Substitutions in a nanobody against a Sphingobium Roadblock/LAMTOR2 domain-containing protein

Target sequence: MSDVKGASNNAVEMMDGAVCHFMGSGMVAITSIDDEGASQAAVMGADVMGAAVNAYRAGSGDGSVGAWSYRFMGGDVIALVNREVAHSSAVVTVGDLEQALAEAA

Starting nanobody (VHH) sequence: QVQLVESGGGLVQAGGSLRLSCAASGRTDGIVFMGWFRQAPGKEREFVAVVWWIDDGTDYAHSVKGRFTISRDNAKNTVYLQMNSLKPEDTAVYYCAVLKMLGRSNSILYWGQGTQVTVSS

A model of the two together, with the target as the first chain:
Amino acid sequence: MSDVKGASNNAVEMMDGAVCHFMGSGMVAITSIDDEGASQAAVMGADVMGAAVNAYRAGSGDGSVGAWSYRFMGGDVIALVNREVAHSSAVVTVGDLEQALAEAA
Amino acid sequence: QVQLVESGGGLVQAGGSLRLSCAASGRTDGIVFMGWFRQAPGKEREFVAVVWWIDDGTDYAHSVKGRFTISRDNAKNTVYLQMNSLKPEDTAVYYCAVLKMLGRSNSILYWGQGTQVTVSS
Repeated sequence: MSDVKGASNNAVEMMDGAVCHFMGSGMVAITSIDDEGASQAAVMGADVMGAAVNAYRAGSGDGSVGAWSYRFMGGDVIALVNREVAHSSAVVTVGDLEQALAEAA
Repeated sequence: QVQLVESGGGLVQAGGSLRLSCAASGRTDGIVFMGWFRQAPGKEREFVAVVWWIDDGTDYAHSVKGRFTISRDNAKNTVYLQMNSLKPEDTAVYYCAVLKMLGRSNSILYWGQGTQVTVSS
């Protein structure tokens, strides 16, 4: 299959073992599992991913888009909280968001 | 993994107050935020309030701002939700939640078992 992340099964492994699944229409699901089998899927769109990346690049700091808040945890690590869909909250790096955003398009 | 224990729920008249508590134990490294979500019958679980571990900043749902106050006891990995001026619309199961980093691009939101809050008119 493709030598690019996410080519098989429309998924890309992120830096620390979370997996980004491309759902079409600019939407992704980021799935995580811990060492005891607990798991989560955080679903987000190009709007919040783009806003967070742009804020990082501009140095403009924490912010919000729609139901989402994004907050910088230091360096290139961003926490995203969905105030309407509880399980969609996630921690990601700017680089992984940039890749997810580019491939979701 | 992390365990969350809620307490303080109950039945209260409209206009009254309750204070919820949530203590985190077990594996408590990597906390990003702790806070509260709620679920009314037939509704989806919704955000109420969080306190961010990095700077003790707080965020509230618009519907509770000014009436609810979230606070943190750093020594005990415990958060509190002071709920004042309660309305029947606040009736729900209240769930403590913690977002933990598992890595720089890896995280899970963990949940308590919930505590019932019922506001009678």

The site on this Roadblock/LAMTOR2 protein consisted mostly of strands and their loops. Target Met73, Val77, Ala79, Val81 and Val91 offered a hydrophobic surface, with charges supplied by Asp16, Asp34, Asp35, Asp76, Asp96 and Arg71. The starting binder placed CDR1 and CDR2 around target Met73 and Val81, ran CDR3 along Ser32 and Val91, and rested its framework against Arg83 and Ala86.

All structures and effects on binding described here were computed, not measured. Numbering is sequential along each chain and follows no antibody scheme. Each variant was built on and compared with the template, meaning the best design up to that point.

1. The first variant carried G103L, which was predicted to hurt binding severely. In the template, CDR3 Gly103 only grazed target Asp16 and Val91; with leucine there, the binder could not be placed reliably. Glycine takes little room and permits backbone angles that other residues resist, so the loop may have depended on either property.

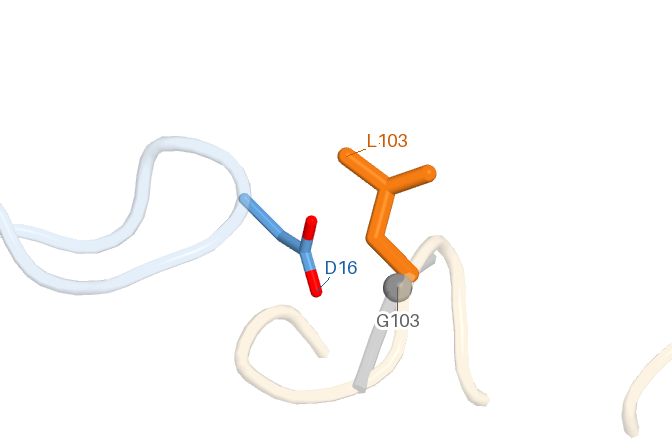
G103L beside target Asp16, with the old residue in gray, the new side chain in orange and the target in blue. Dashes in these pictures mark polar contacts in a single prediction; some don't hold up in repeat predictions, and the text doesn't count them.

2. R27K, L99G and G103M came together, and their computed consequence for complex formation was a large loss. Binder Arg27 had formed a salt bridge with target Asp35, and binder Leu99 had rested on target Ser89. No dependable pose emerged. Replacing Gly103 could have been enough, as in variant 1, but the three effects were not separated.

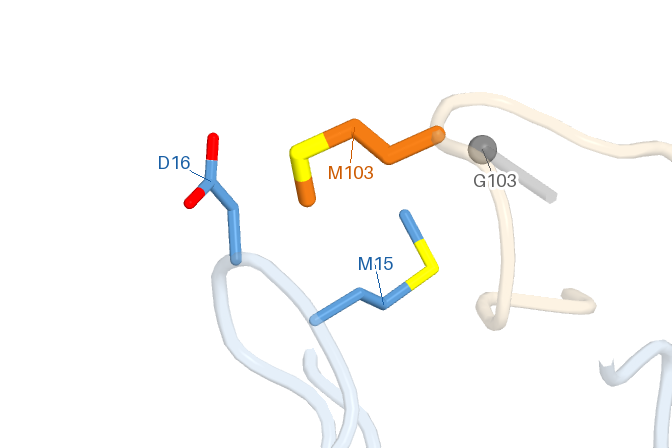
G103M with target Met15 and Asp16.

3. The R104Q variant was expected to lose affinity for the target. CDR3 Arg104 had lain against target Met15, Val77 and Thr93 while pairing with Asp76. Glutamine kept the Met15 and Val77 contacts and a backbone hydrogen bond to Asp16, but gave up Thr93 and the salt bridge. A shorter, neutral side chain apparently served less well, despite a new contact between binder Ile108 and target Ser39.

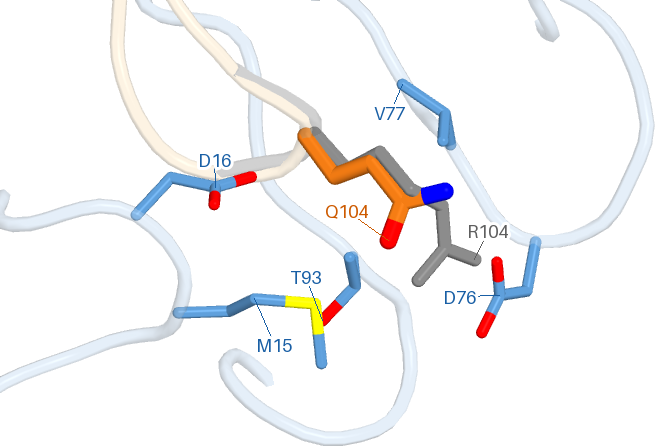
R104Q among target Met15, Asp16, Asp76, Val77 and Thr93.

4. Modeling suggested that, upon G30S, K100R and M101R, the binder lost affinity. Binder positions 30 and 100 had no persistent target contact before or after. At CDR3 position 101, arginine kept methionine's contact with target Val91 and added Val77, while binder Gln1 and Ile108 also gained contacts. These additions did not explain the loss, though placing a charge against valines may have been costly.

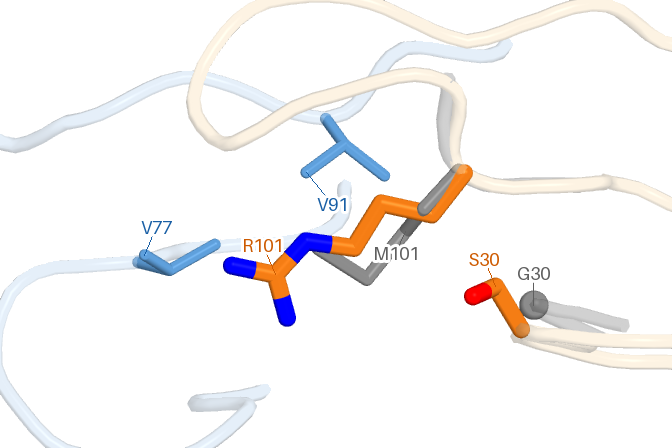
M101R and G30S, shown with target Val77 and Val91.

5. The variant with G103A, S105Y and N106P was set against the template, and its predicted binding was far inferior, with no trustworthy pose. In CDR3, Ser105 had hydrogen-bonded to target Thr93 and Asp96, and Asn106 had paired backbone to backbone with target Val91. Proline lacks a backbone hydrogen-bond donor, tyrosine is bulky and the glycine was gone, so any of the three could have disrupted the loop.

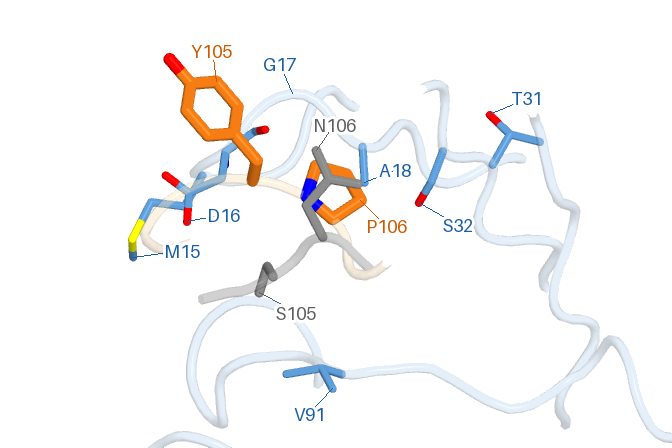
S105Y and N106P, laid onto the template's pose, near target Asp16, Ala18, Ser32 and Val91.

6. For R27Q, R104L and S105W, the computed reading was a large loss in affinity. The binder no longer settled into a credible position. The substitutions removed the arginines that had paired with target Asp35 and Asp76, and put a large ring where a serine had bonded to target Asp96. Lost charge and crowding were both plausible causes.

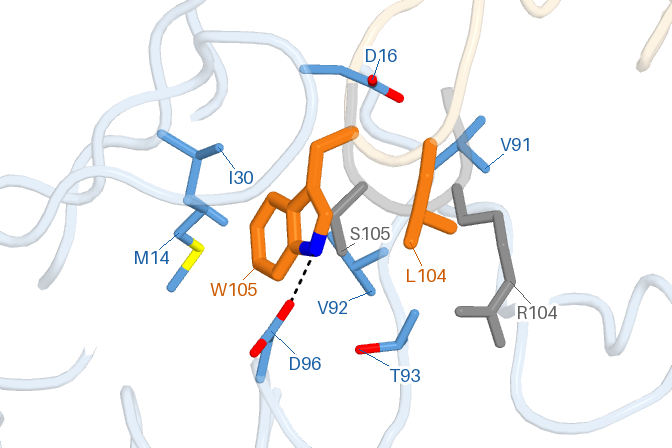
S105W and R104L near target Met14, Asp16, Val92, Thr93 and Asp96.

7. Next came V32L, F33E and I54W, which were predicted to hurt binding greatly. CDR1 Val32 and CDR2 Ile54 had both touched target Met73, while CDR1 Phe33 covered target Val81. The variant's placement was too uncertain to read. Larger side chains at the methionine and a carboxylate by the valine probably suited this hydrophobic patch poorly, although their shares were unknown.

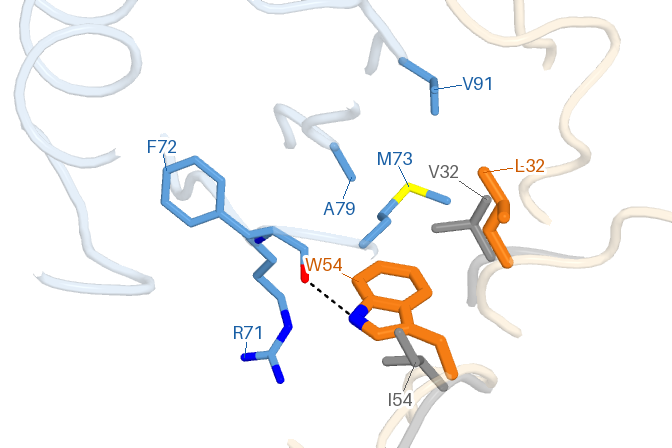
I54W and V32L around target Arg71, Met73, Ala79 and Val91.

8. The modeled consequence of D55I, L102K and I108S was a large loss of binding, leaving no well-defined complex. CDR2 Asp55 had formed a salt bridge with target Arg71. In CDR3, Leu102 had leaned on target Asp34, and Ile108 on the strand from Ser32 to Asp34. Any attraction between the new lysine and that aspartate was apparently insufficient to offset the other changes.

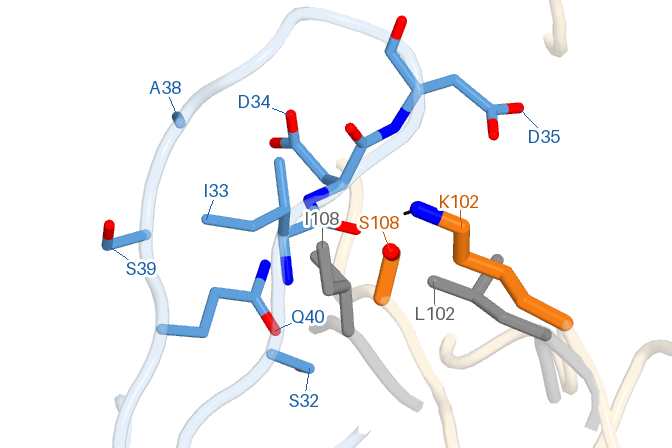
I108S and L102K beside target Ser32, Ile33, Asp34 and Gln40.

9. The G103A variant was expected to lose much of the template's affinity. Adding just a methyl group near target Asp16 left the binder without a reliable pose. Since alanine fared as leucine had, the likely requirement was glycine itself, for its backbone freedom or a very tight fit. This substitution alone could also have accounted for variant 5.

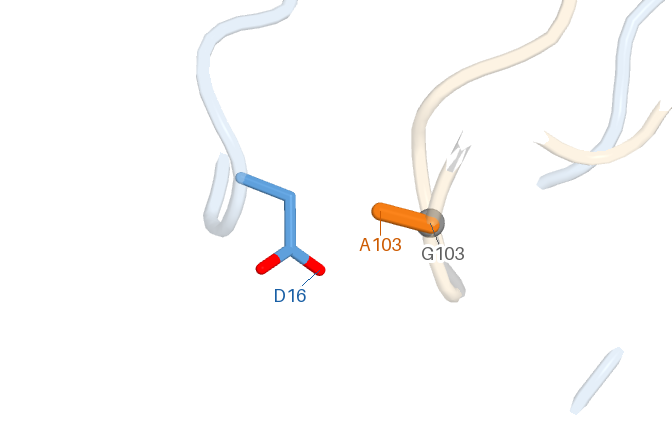
G103A beside target Asp16.

10. Modeling suggested that, upon L109Q, the binder gained affinity. CDR3 Leu109 had engaged the target only through a backbone hydrogen bond to Gln40. Glutamine kept that bond and added one to target Ser89, so an amide seemed to suit this polar spot. Binder Met101, Ser107 and Ile108 also picked up contacts with target Val77, Gln40 and Ser39, respectively. This variant became the template.

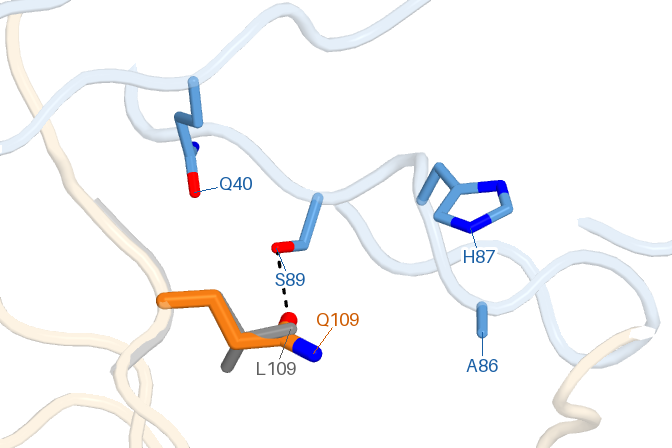
L109Q among target Gln40, Ala86, His87 and Ser89.

11. Set against the new template, the W52F variant was inferior in predicted binding. CDR2 Trp52 had spanned target Arg71, Ala79 and Val81, whereas phenylalanine did not reach Ala79. The salt bridge from binder Asp59 to target Arg71 also disappeared, as did the contacts of binder Phe47 and Met101 with target Val81 and Val77. The larger ring probably both covered the surface and supported its neighbors.

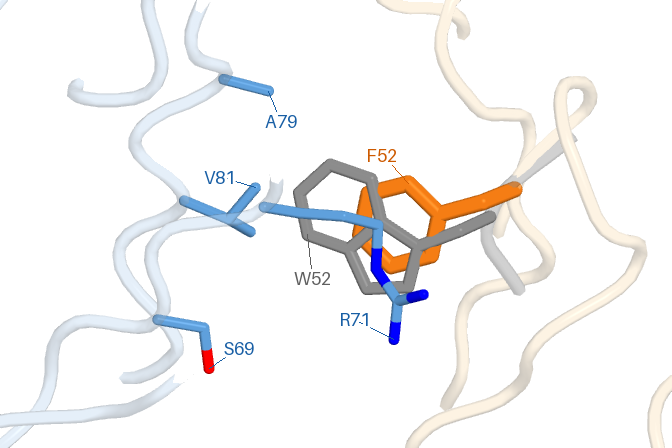
W52F against target Ser69, Arg71, Ala79 and Val81.

12. For D56G, N106S and I108F, the computed reading was a gain in affinity. At binder position 108, phenylalanine left target Ser32 and Ile33, kept Asp34, Ser39 and Gln40, and reached Ala38. Binder Ser106 retained the backbone pairing with target Val91 but shed asparagine's contacts with Asp16, Ala18 and Ser32. CDR2 position 56 had no lasting contact in either form. Binder Met101 traded target Val77 for Met73, Ser105 gained a backbone bond to target Asp16, and Ser107 lost one to target Gln40. CDR3 may have seated better overall, but no substitution could be credited individually. All three joined L109Q in the template.

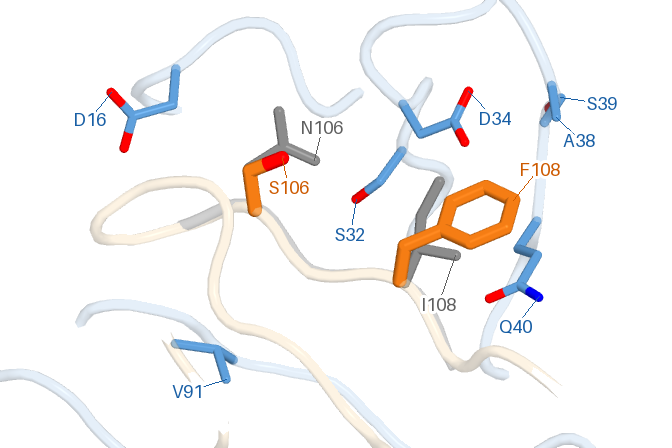
I108F and N106S with target Asp16, Ser32, Asp34, Ala38, Gln40 and Val91.

13. The next variant combined L99F, S105T and Y110M, which were predicted to hurt binding. Binder Phe99 extended from target Ser89 to Ala90 and Val91. However, binder Thr105 lacked serine's hydrogen bonds to target Thr93 and Asp96, and Met110 exchanged tyrosine's bond to target Asp34 for contact with Asp35. The backbone pairings of binder Phe47 and Ser106 with target Glu84 and Val91 also went. Extra packing seemed a poor trade for these hydrogen bonds.

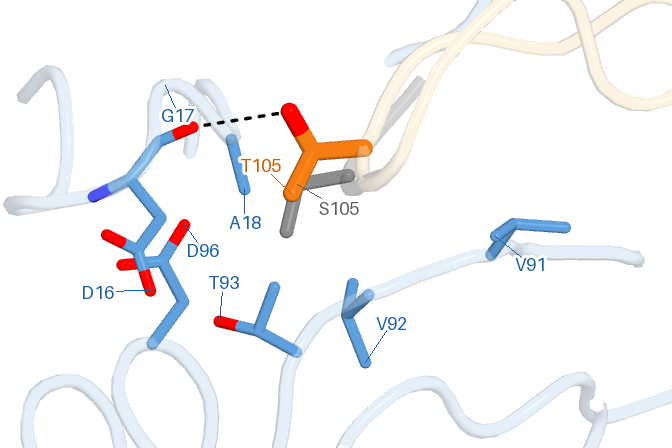
S105T among target Asp16, Ala18, Val92, Thr93 and Asp96.

14. V32F was tried alone, and its computed consequence for complex formation was a large loss. CDR1 Val32 had sat against target Met73, and with phenylalanine no convincing pose was found. Binder Trp52, Ile54 and Met101 already shared that methionine, which suggested too little room for another ring.

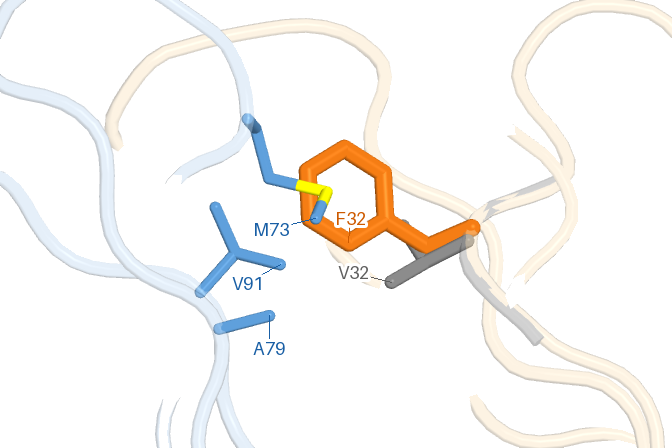
V32F, laid onto the template's pose, near target Met73, Ala79 and Val91.

15. The variant with D55Y, L99Q and M101L was expected to lose affinity heavily, and its position on the target was unresolved. Tyrosine removed binder Asp55's possible repulsion with target Asp62, but also its salt bridge to Arg71. The CDR3 substitutions altered side chains that had covered target Ser89, Met73 and Val91. Loss of Asp55 was shared with variant 8, though neither isolated it.

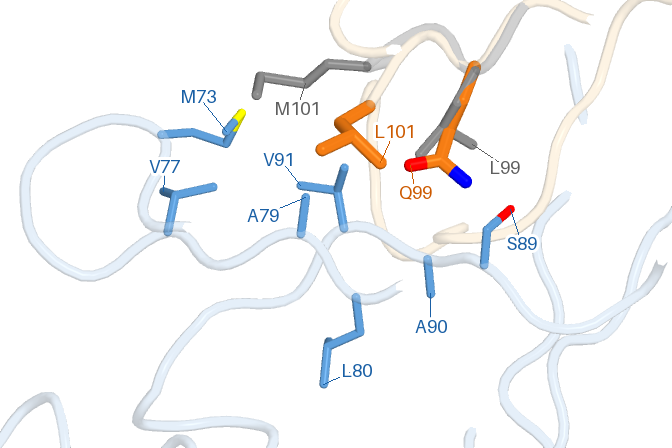
M101L and L99Q, laid onto the template's pose, near target Met73, Val77, Ser89 and Val91.

16. Modeling suggested that, upon R104L, S105R and Y110K, the binder lost a great deal of affinity. Binder Leu104 kept only the backbone bond to target Asp16. Binder Arg105 touched target Met15 and Thr93 without serine's hydrogen bonds to Thr93 and Asp96, and Lys110 left target Asp34 for a salt bridge with Glu36. Framework Phe47 also lost hold of target Val81 and Glu84. Positive charges elsewhere in the loop apparently could not stand in for Arg104.

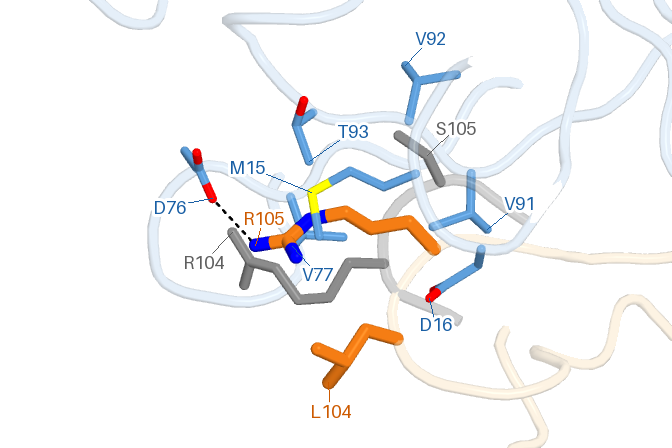
S105R and R104L with target Met15, Asp16, Asp76, Val77 and Thr93.

17. When the S107A variant was set against the template, its predicted binding was far inferior. CDR3 Ser107 had hydrogen-bonded to the backbone of target Val91. Alanine still touched that valine and gained a backbone bond to target Ser32, but the hydroxyl's bond was gone, and framework Phe47 lost target Val81 and Glu84. The hydroxyl may therefore have helped position the binder well beyond its own loop.

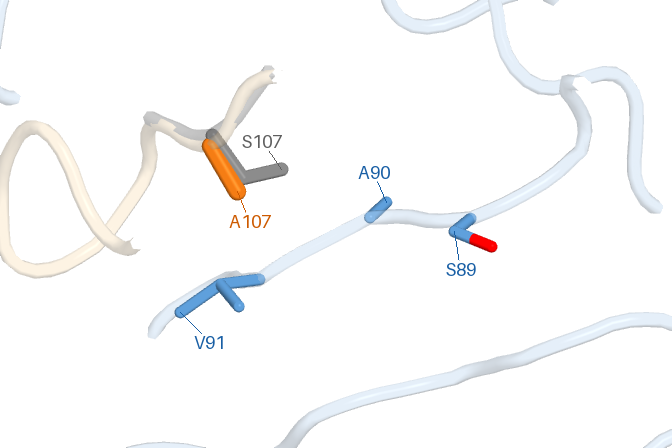
S107A beside target Ser89, Ala90 and Val91.

18. For R104I, the computed reading was a steep loss in affinity. Isoleucine lay against target Asp16, Val77 and Thr93, but lacked arginine's salt bridge to Asp76, contact with Met15 and backbone bond to Asp16. Binder Phe47 and Met101 also parted from target Glu84 and Met73. Together with R104Q, this suggested that the position needed arginine's reach and charge.

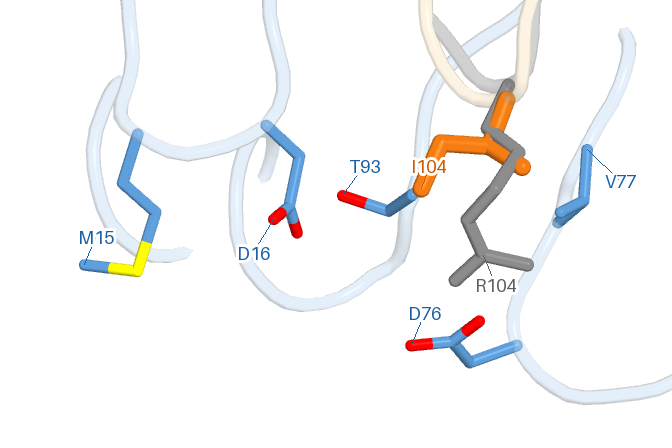
R104I among target Met15, Asp16, Asp76, Val77 and Thr93.

19. Then came V32I, S105T and Y110L, which were predicted to hurt binding severely. No reliable complex was obtained. The substitutions added bulk against target Met73, branched the side chain that bonded to target Thr93 and Asp96, and removed the hydroxyl facing target Asp34. Variant 13 had also suffered with Thr105 and without Tyr110, but the individual costs remained unknown.

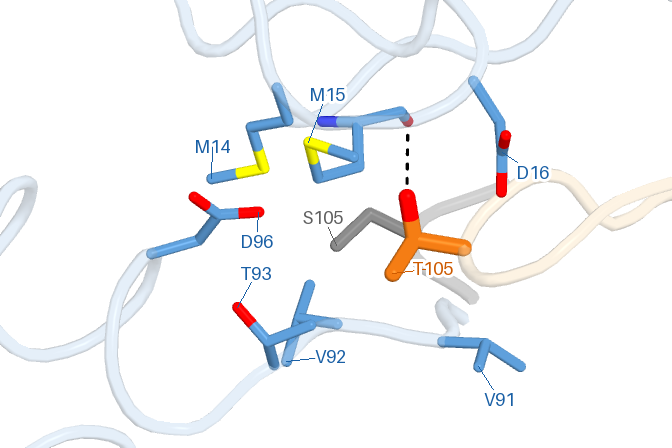
S105T near target Met15, Asp16, Val92, Thr93 and Asp96.

The best design was variant 12, which carried D56G, N106S, I108F and L109Q. Its interface was modeled with confidence, and its predicted binding was far better than that of the starting nanobody.

Final sequence: QVQLVESGGGLVQAGGSLRLSCAASGRTDGIVFMGWFRQAPGKEREFVAVVWWIDGGTDYAHSVKGRFTISRDNAKNTVYLQMNSLKPEDTAVYYCAVLKMLGRSSSFQYWGQGTQVTVSS

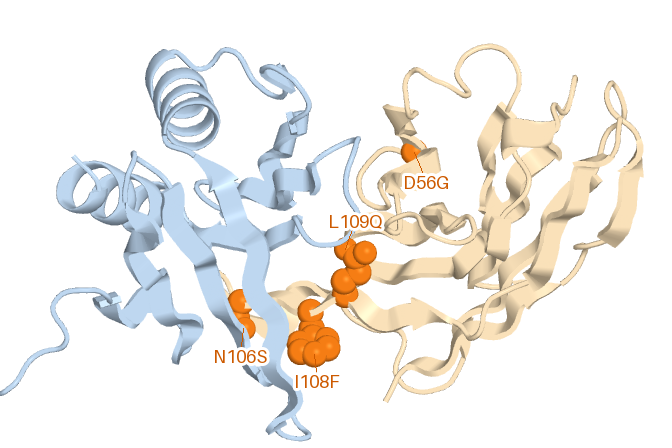
The whole final complex, with the target in pale blue, the binder in pale orange and the side chains that differ from the start as orange spheres.

The predictions favored a binder whose CDR3 met this target with well-placed polar groups. Single substitutions supported glycine at 103, arginine at 104 reaching target Asp76, serine at 107 bonding to the target Val91 backbone, and glutamine at 109 bonding to target Ser89. Combined substitutions gave weaker evidence for keeping binder Ser105, Tyr110 and Asp55 opposite target Asp96, Asp34 and Arg71, respectively, and for adopting Phe108 together with Ser106 and Gly56.

Over the target's hydrophobic strands, the predictions favored a broad tryptophan at binder position 52 and a compact valine at 32, and loss of framework Phe47's contacts with target Val81 or Glu84 repeatedly accompanied weaker modeled binding. They argued against adding a side chain at binder position 103, crowding target Met73, neutralizing binder Arg104, or trading CDR3's hydrogen-bonding hydroxyls for hydrophobic groups.